# A helical minibinder against a bacterial DNA alkylation repair protein

The starting design is a 74-residue minibinder of three helices, lying across a largely helical bacterial DNA alkylation repair protein.

Target sequence: MNPDEILKQLEPLADEEYRESIDHFTPQTPTEEGGRWTSVGVRVPVLREFEKSLFKQLKTSEDYEMLVAFTDEAYKRRIRELAALGFGGLCRLKKYWRKDLLDYIHEWVPLLSDWGMTDITGGLLCYMILQDIITIDDLVEYRDYPSVWGRRLLIVATVLPLRKGVGDVDRYLEIISWYRNSREKMIVKAISWALREGSKSNPDKIREFIERHSEELHSSILREVRNKLDKGLKNPKR

Starting design: DDDEEDLEELKEEILEMLESGDFDDFDDVKELFMEFRFNSMNRVYFNDDDDVEKIDKEVDELRRKLFKAYRKHR

Predicted starting complex, target first:
């Protein structure tokens, strides 16, 4: 797949209002090397129809290898729609995923500069964990990652495993506890999210966790998780 | 399915916050939308995806509403 040819096909589909909104929805932080993510401006339903047409014939392990290379190029170009197409293509070929996909993801982490790309990348890691290709312990090198996005990525990788109660739930909670004193907004929100998802499969473990760490966790985490446990909603009216 | 109920609950929570206009921190509404977006991708790629067109339209509509609200508070 040639990224330049795909970009030429995407350009006529651009929406200026959508492109204008990107920096407001996903403000970027500086990276050490400079550079930034850019968007063609293709809205989700339009990009999905393009993806379906582009990938209707994906079937083989060779297709998987091509998509890994395409997705790697998309991340290195930092073009949101190309990375999203790469993600969609990979997800159509999940049975061919191998652990060496993580070697590519490790090269993408320094490129993360916003929560949108971080959470999409975290979703990929979630799917690798759910398929037993990696464990959360393959990601612990991100514990003290200099950028908030690498540390958020580690937490996001626990979200779907916690939701489904799959794998070592106590280990996920231990990893989340590393950030119990954090006051960084993107970390605080990720902790709340992961714990609220965990409450769906292991409510007693989540209640024990927040009470054990109640003196250290940000008050918004305590409120939101307790609300989810008691009322099923992050922010109930009552 | 719990995934379907959660997606609808997130949508309702987002719409309620936008309707009330009581959000000193727009990041809270954006985070709920990102949870919605993340869960929608999980349904499209890892669950039965017979609702894909509907899900994608809802994502786009919510995003349009969020941006409209953002511009009013800017």
């Amino acid at each position: 797949m040639n990224p330049d040819e795909i970009l030429k096909q995407l350009e006529p589909l651009a929406d200026e209002e959508y492109r204008e909104s990107i920096d407001h929805f996903t403000p970027q932080t500086p990276t050490e090397e400079g550079g930034r993510w850019t968007s063609v401006g293709v809205r989700v339903p339009v990009l999905r129809e393009f993806e379906k047409s582009l990938f209707k014939q994906l079937k083989t392990s060779e297709d998987y290898e091509m998509l890994v290379a395409f997705t790697d190029e998309a991340y290195k170009r930092r073009i949101r729609e190309l990375a999203a197409l790469g993600f969609g293509g990979l997800c159509r070929l999940k049975k061919y995923w191998r652990k060496d996909l993580l070697d590519y993801i490790h090269e993408w982490v320094p490129l993360l500069s916003d929560w949108g790309m971080t959470d999409i990348t975290g979703g990929l890691l979630c799917y690798m964990i759910l398929q037993d290709i990696i464990t959360i312990d393959d990601l612990v090198e991100y514990r003290d990652y200099p950028s908030v996005w690498g540390r958020r990525l580690l937490i996001v990788a626990t979200v779907l495993p916690l939701r489904k109660g799959v794998g070592d739930v106590d280990r996920y909670l231990e990893i989340i506890s590393w950030y119990r004193n954090s006051r960084e907004k993107m970390i605080v929100k990720a902790i709340s999210w992961a714990l609220r998802e965990g409450s769906k499969s292991n409510p007693d473990k989540i209640r024990e966790f927040i009470e054990r760490h109640s003196e250290e966790l940000h008050s918004s985490i305590l409120r939101e998780v307790r609300n989810k446990l008691d009322k099923g909603l992050k922010n109930p009216k009552r | 399915d719990d995934d379907e109920e959660d997606l609808e609950e997130l949508k309702e929570e987002i719409l309620e916050m936008l309707e009330s206009g009581d959000f000193d921190d727009f990041d809270d509404v954006k985070e709920l939308f990102m949870e919605f977006r993340f869960n929608s991708m999980n349904r499209v790629y890892f669950n039965d995806d017979d609702d894909v067109e509907k899900i994608d339209k809802e994502v786009d509509e919510l995003r349009r509403k969020l941006f409209k609200a953002y511009r009013k508070h800017r």

Binder helix 2 runs through the middle of the interface, setting M34 against target W115 and F38 against target L160 and W193. Helix 3 covers target F25 and brings acidic side chains to target R43 and R48, while helix 1 reaches toward target R163 and the target's C-terminal loop.

All structures here are computed, so every effect on binding is a prediction, not a measurement. Each mutant is built from and compared with the reference, the best design up to that point, which is initially the starting design.

## Helix 2 and its flanks

D25E+R63L+R74V scores far below the reference. Binder D25 had a salt bridge to target K185, and R63, in helix 3, lay against target Y18 and F25 while hydrogen-bonding to target S21. Neither replacement holds a steady contact, valine gives up R74's faint touch on target H24, and the binder shifts. The lost polar contacts may matter, but no single mutation can be blamed.

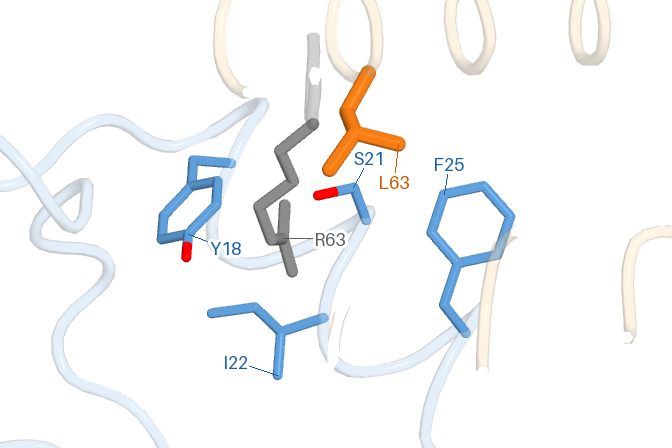
R63L beside target Y18, S21, I22 and F25, with the old side chain gray, the new one orange and target residues blue. The close-ups each come from a single predicted structure, whose polar contacts are dashed; only those that persist from model to model count as bonds in the text.

With F38Y, predicted affinity falls. The phenylalanine sits among target G123, L160 and W193, whereas the tyrosine meets target W115 in a different binding arrangement. This mostly nonpolar site probably has little room for an added hydroxyl, or no good partner for it.

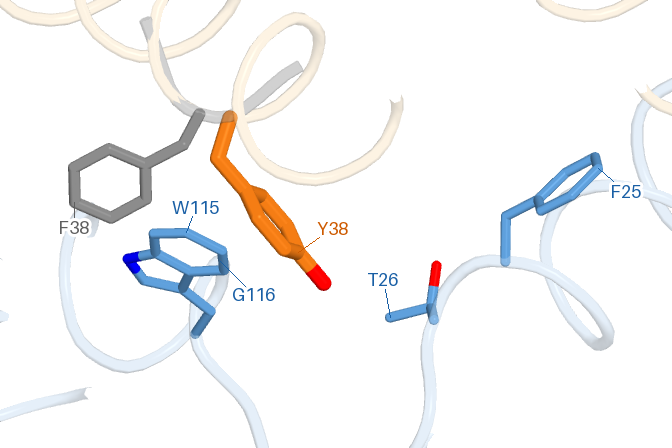
F38Y with target F25, T26, W115 and G116, the old binder overlaid on the new pose.

E35P is predicted to be harmless. Proline keeps this helix 2 position against target W193 but gives up the salt bridge to target R196. That ion pair appears dispensable, and the model tolerates a residue that often disrupts helices. The mutation is not carried forward.

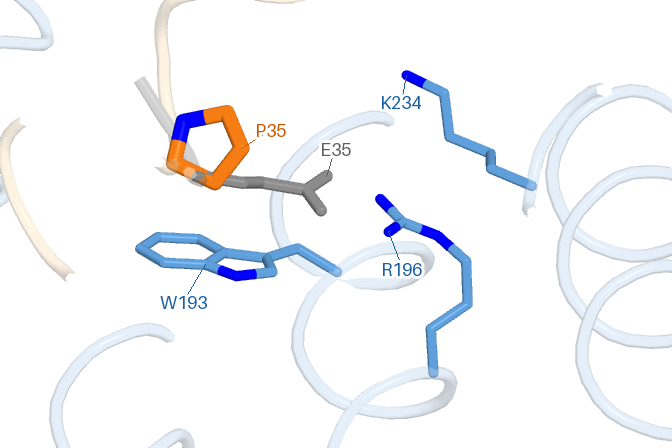
E35P near target W193, R196 and K234.

E16R+F38V+F46L comes out behind in the prediction. In helix 1, arginine ends E16's salt bridge to target K237. As the binder shifts, the smaller V38 touches target W115 and W193, and L46 leaves target K94 to take up F38's former partners, target G123 and L160. Both the charge reversal and the loss of aromatic bulk could contribute.

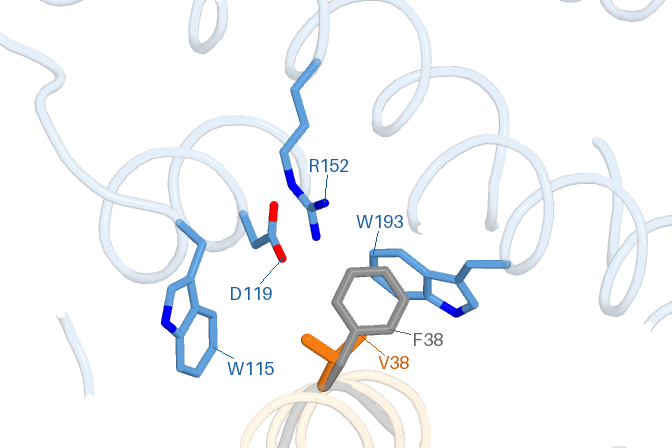
F38V with target W115, D119, R152 and W193, the old binder overlaid on the new pose.

M34E scores below the reference. Glutamate still lies against target W115, as methionine did, but it brings a negative charge close to target D119. Repulsion, together with a poorer nonpolar match to the indole ring, is a plausible cause.

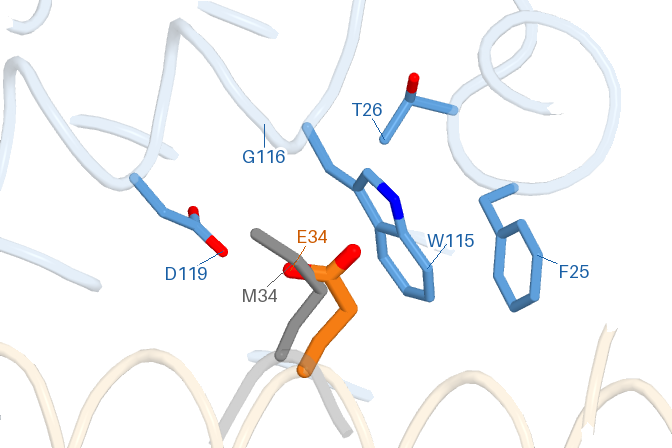
M34E among target F25, T26, W115, G116 and D119.

## Helix 3 and the charged rim

For E9A+F33M+D56Y, predicted affinity drops. Binder A9 only grazes target N235, where E9 rested on target L233, and M33 makes a new contact with target F25. In helix 3, Y56 stays against target V44 and R48 but cannot form aspartate's salt bridge to that arginine. The missing ion pair is one possible cost among several.

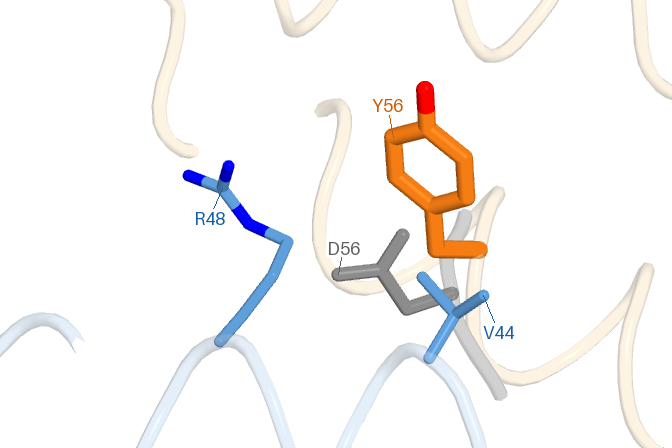
D56Y beside target V44 and R48, the old binder overlaid on the new pose.

M34A+N39R+D60N is predicted to be harmful. Alanine is too short to keep methionine's contact with target W115. Binder R39 trades a hydrogen bond to target R163 for a salt bridge to target E224, while approaching the like-charged target R196. Neutral N60 loses the salt bridge to target R43, and the binder shifts. These effects cannot be separated here.

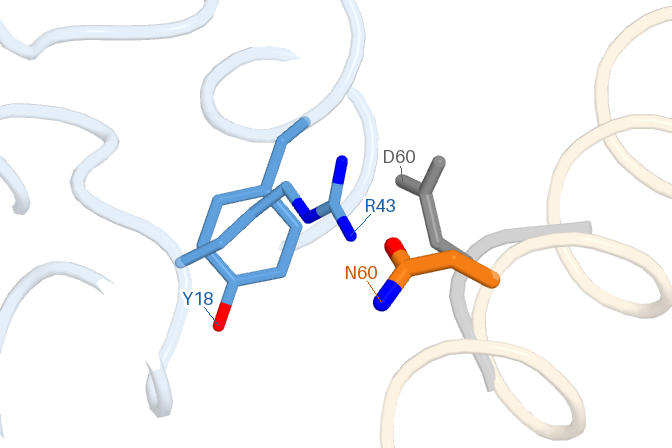
D60N near target Y18 and R43, the old binder overlaid on the new pose.

K30S+F38L+D60W comes out far behind in the prediction. The model cannot place this mutant reliably, so its new contacts are unknown. The original residues hold three separate sites: K30 hydrogen-bonds to the backbone of target H24 and lies against target F25 and W115, F38 fills the central nonpolar site, and D60 pairs with target R43. Disturbing them together may leave too little to anchor the binder.

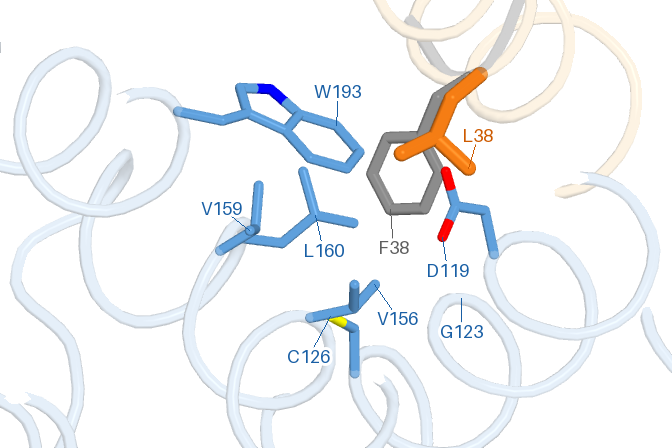
F38L among target G123, V156, V159, L160 and W193, the mutant overlaid on the reference pose.

E13D+F67H+R74Q scores below the reference. The shorter binder D13 lacks glutamate's hydrogen bonds to target N235, and Q74 finds no lasting partner. In helix 3, H67 hydrogen-bonds to target S21 and still touches target F25, but loses phenylalanine's contact with target E17. The binder also docks differently, which obscures each mutation's part.

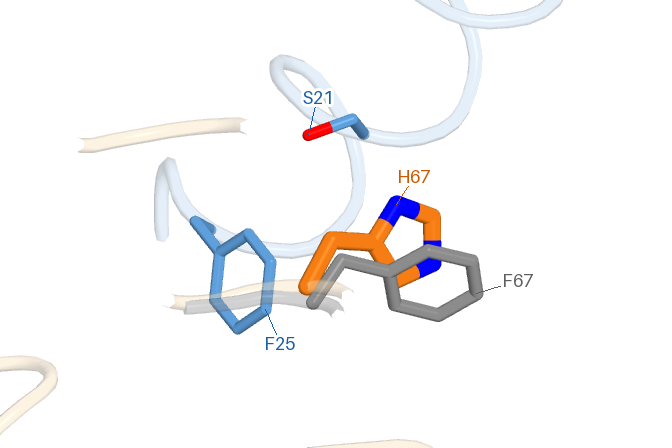
F67H beside target S21 and F25, the old binder overlaid on the new pose.

D56E leaves predicted affinity about level. The longer acid keeps the salt bridge to target R48 while giving up contact with target V44 and P45. Charge seems to count for more here than exact length. The reference keeps its aspartate.

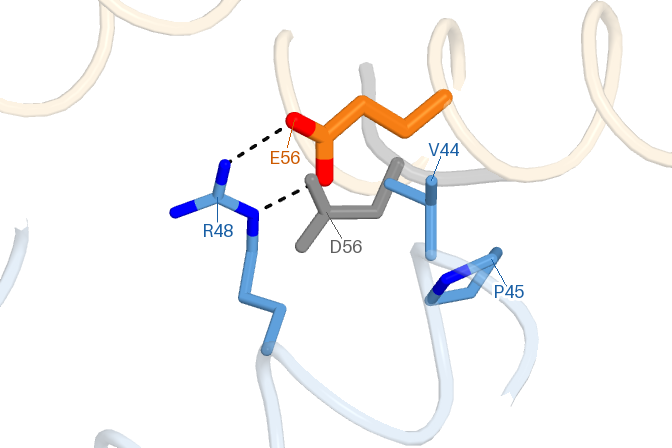
D56E near target V44, P45 and R48.

D6E, in helix 1, is predicted to be harmful. Aspartate forms salt bridges to target R163 and K200, whereas glutamate rests against target K234 and makes neither. Preserving a charge does not guarantee that it finds the same partners.

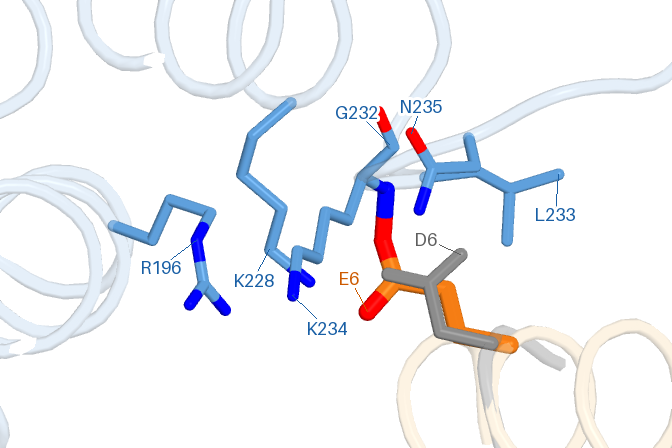
D6E with target R196, K228, L233, K234 and N235, the old binder overlaid on the new pose.

With L66K, predicted affinity falls steeply. Leucine in helix 3 covers target F25, and the lysine mutant yields no trustworthy arrangement of the complex. A charge is probably costly against that ring, and it might also unsettle the binder's own helical packing.

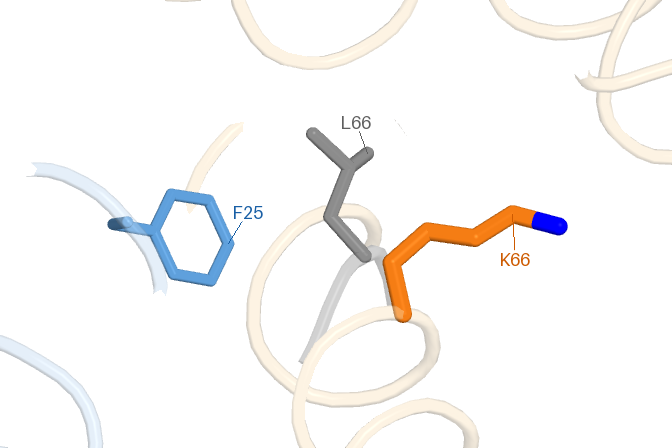
L66K beside target F25, the mutant overlaid on the reference pose.

D60N on its own scores far below the reference. Aspartate pairs with target R43 and touches target P45, but the similarly sized amide only brushes target Y18 and R43 in a rearranged complex. This points to the negative charge as an anchor. The contacts do not explain why the earlier triple mutant containing D60N suffers less.

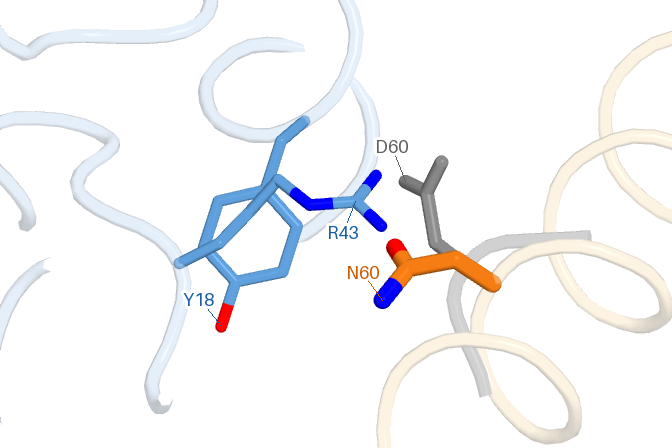
D60N with target Y18 and R43, the old binder overlaid on the new pose.

R74T is predicted to be harmless. The binder's terminal arginine scarcely reaches target H24, and threonine makes no stable contact, so there is apparently little to lose. The starting design remains the reference.

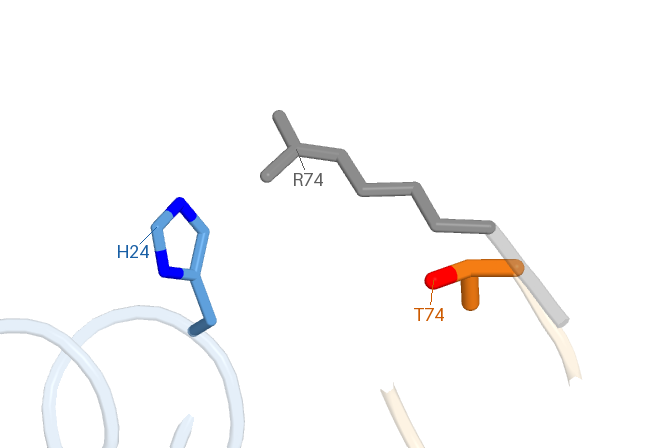
R74T near target H24.

## Around target R163 and the outer contacts

D3E+N42Y+F67W scores far above the reference. In helix 1, E3 keeps the salt bridge to target R163 and adds one to target K164. In helix 2, Y42 keeps asparagine's contact with target L160, extends to target K164 and makes a backbone hydrogen bond with target Y127. In helix 3, W67 trades contact with target F25 for target H24, stays against target S21 and hydrogen-bonds to target E17. Larger side chains plausibly cover more of the target, though the credit cannot be divided. All three mutations pass into the new reference.

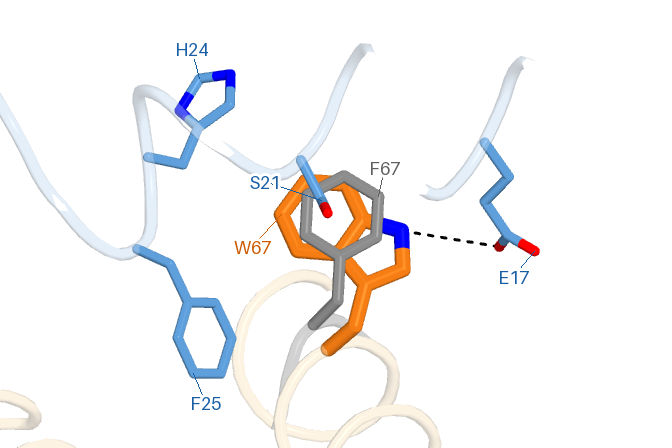
F67W among target E17, S21, H24 and F25.

With D6Q, predicted affinity rises. Aspartate's salt bridges to target R163 and K200 give way to hydrogen bonds with target E197 and K200. An amide can both donate and accept, so it may suit this mixed-charge patch better than an acid does. That would also fit the poor result with glutamate, which has the same length. D6Q joins the reference.

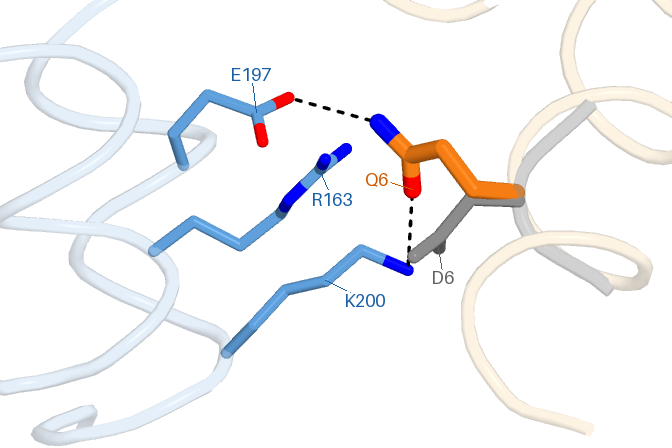
D6Q near target R163, E197 and K200.

M34S comes out behind in the prediction. Serine still touches target W115 and gains a hydrogen bond to target D119, but it loses methionine's contact with target T26. Binder E3 also loses its salt bridges. Taken with M34E, this suggests that the site prefers a long nonpolar side chain even to a polar one that finds a partner.

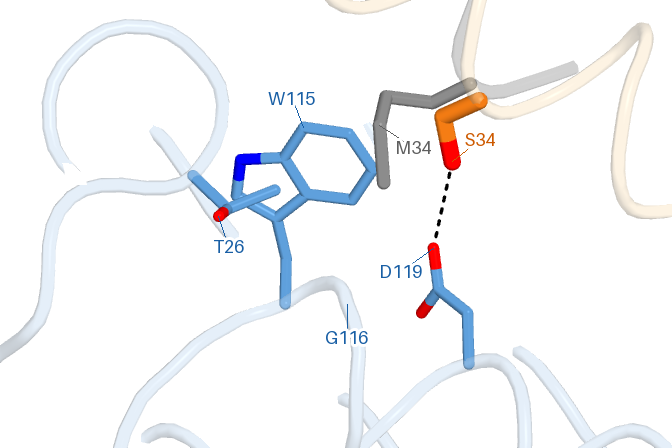
M34S among target T26, W115, G116 and D119.

N39M+Y45Q+R63H scores about level with the reference. Binder M39 gives up the hydrogen bond to target R163 and makes only glancing contacts. At the end of helix 2, Q45 loses tyrosine's hydrogen bonds to target R48 and E51, but lies against target F87 and C91 and keeps the backbone hydrogen bond with target K94. H63 preserves arginine's contacts with target Y18, F25 and S21, which leucine did not in the earlier triple mutant. Gains and losses may cancel, and none of the three is retained.

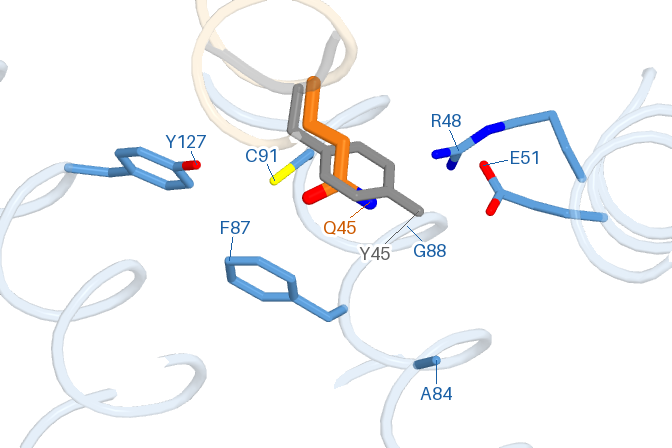
Y45Q among target R48, E51, F87, G88, C91 and Y127.

## The interface as a whole

The best design is D3E+D6Q+N42Y+F67W. It scores far above the starting design, and its interface is modeled with confidence.

Final design: DDEEEQLEELKEEILEMLESGDFDDFDDVKELFMEFRFNSMYRVYFNDDDDVEKIDKEVDELRRKLWKAYRKHR

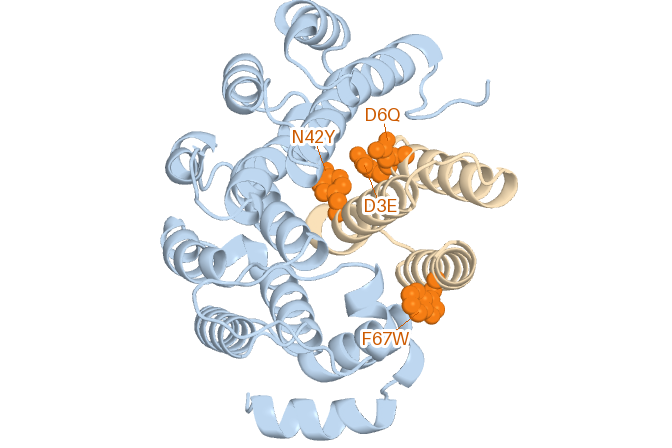
The final complex, with the target pale blue, the binder pale orange and side chains that differ from the start shown as orange spheres.

At the center, the predictions favor nonpolar side chains on the binder: phenylalanine at 38 against target L160 and W193, methionine at 34 against target W115, and leucine at 66 over target F25. Around them, they favor acids facing target arginines, above all aspartate at 60 for target R43. Either acid serves at 56 for target R48, while position 6 does best with glutamine between target E197 and K200.

Glutamate at 3, tyrosine at 42 and tryptophan at 67 are favored as a set. More tentatively, position 63 appears to suit a side chain that can both lie against target rings and hydrogen-bond to target S21. Positions 35 and 74 show some freedom.

The predictions argue against neutralizing position 60, putting a positive charge at 66, adding a hydroxyl at 38, making 34 polar or acidic, and lengthening the acid at 6.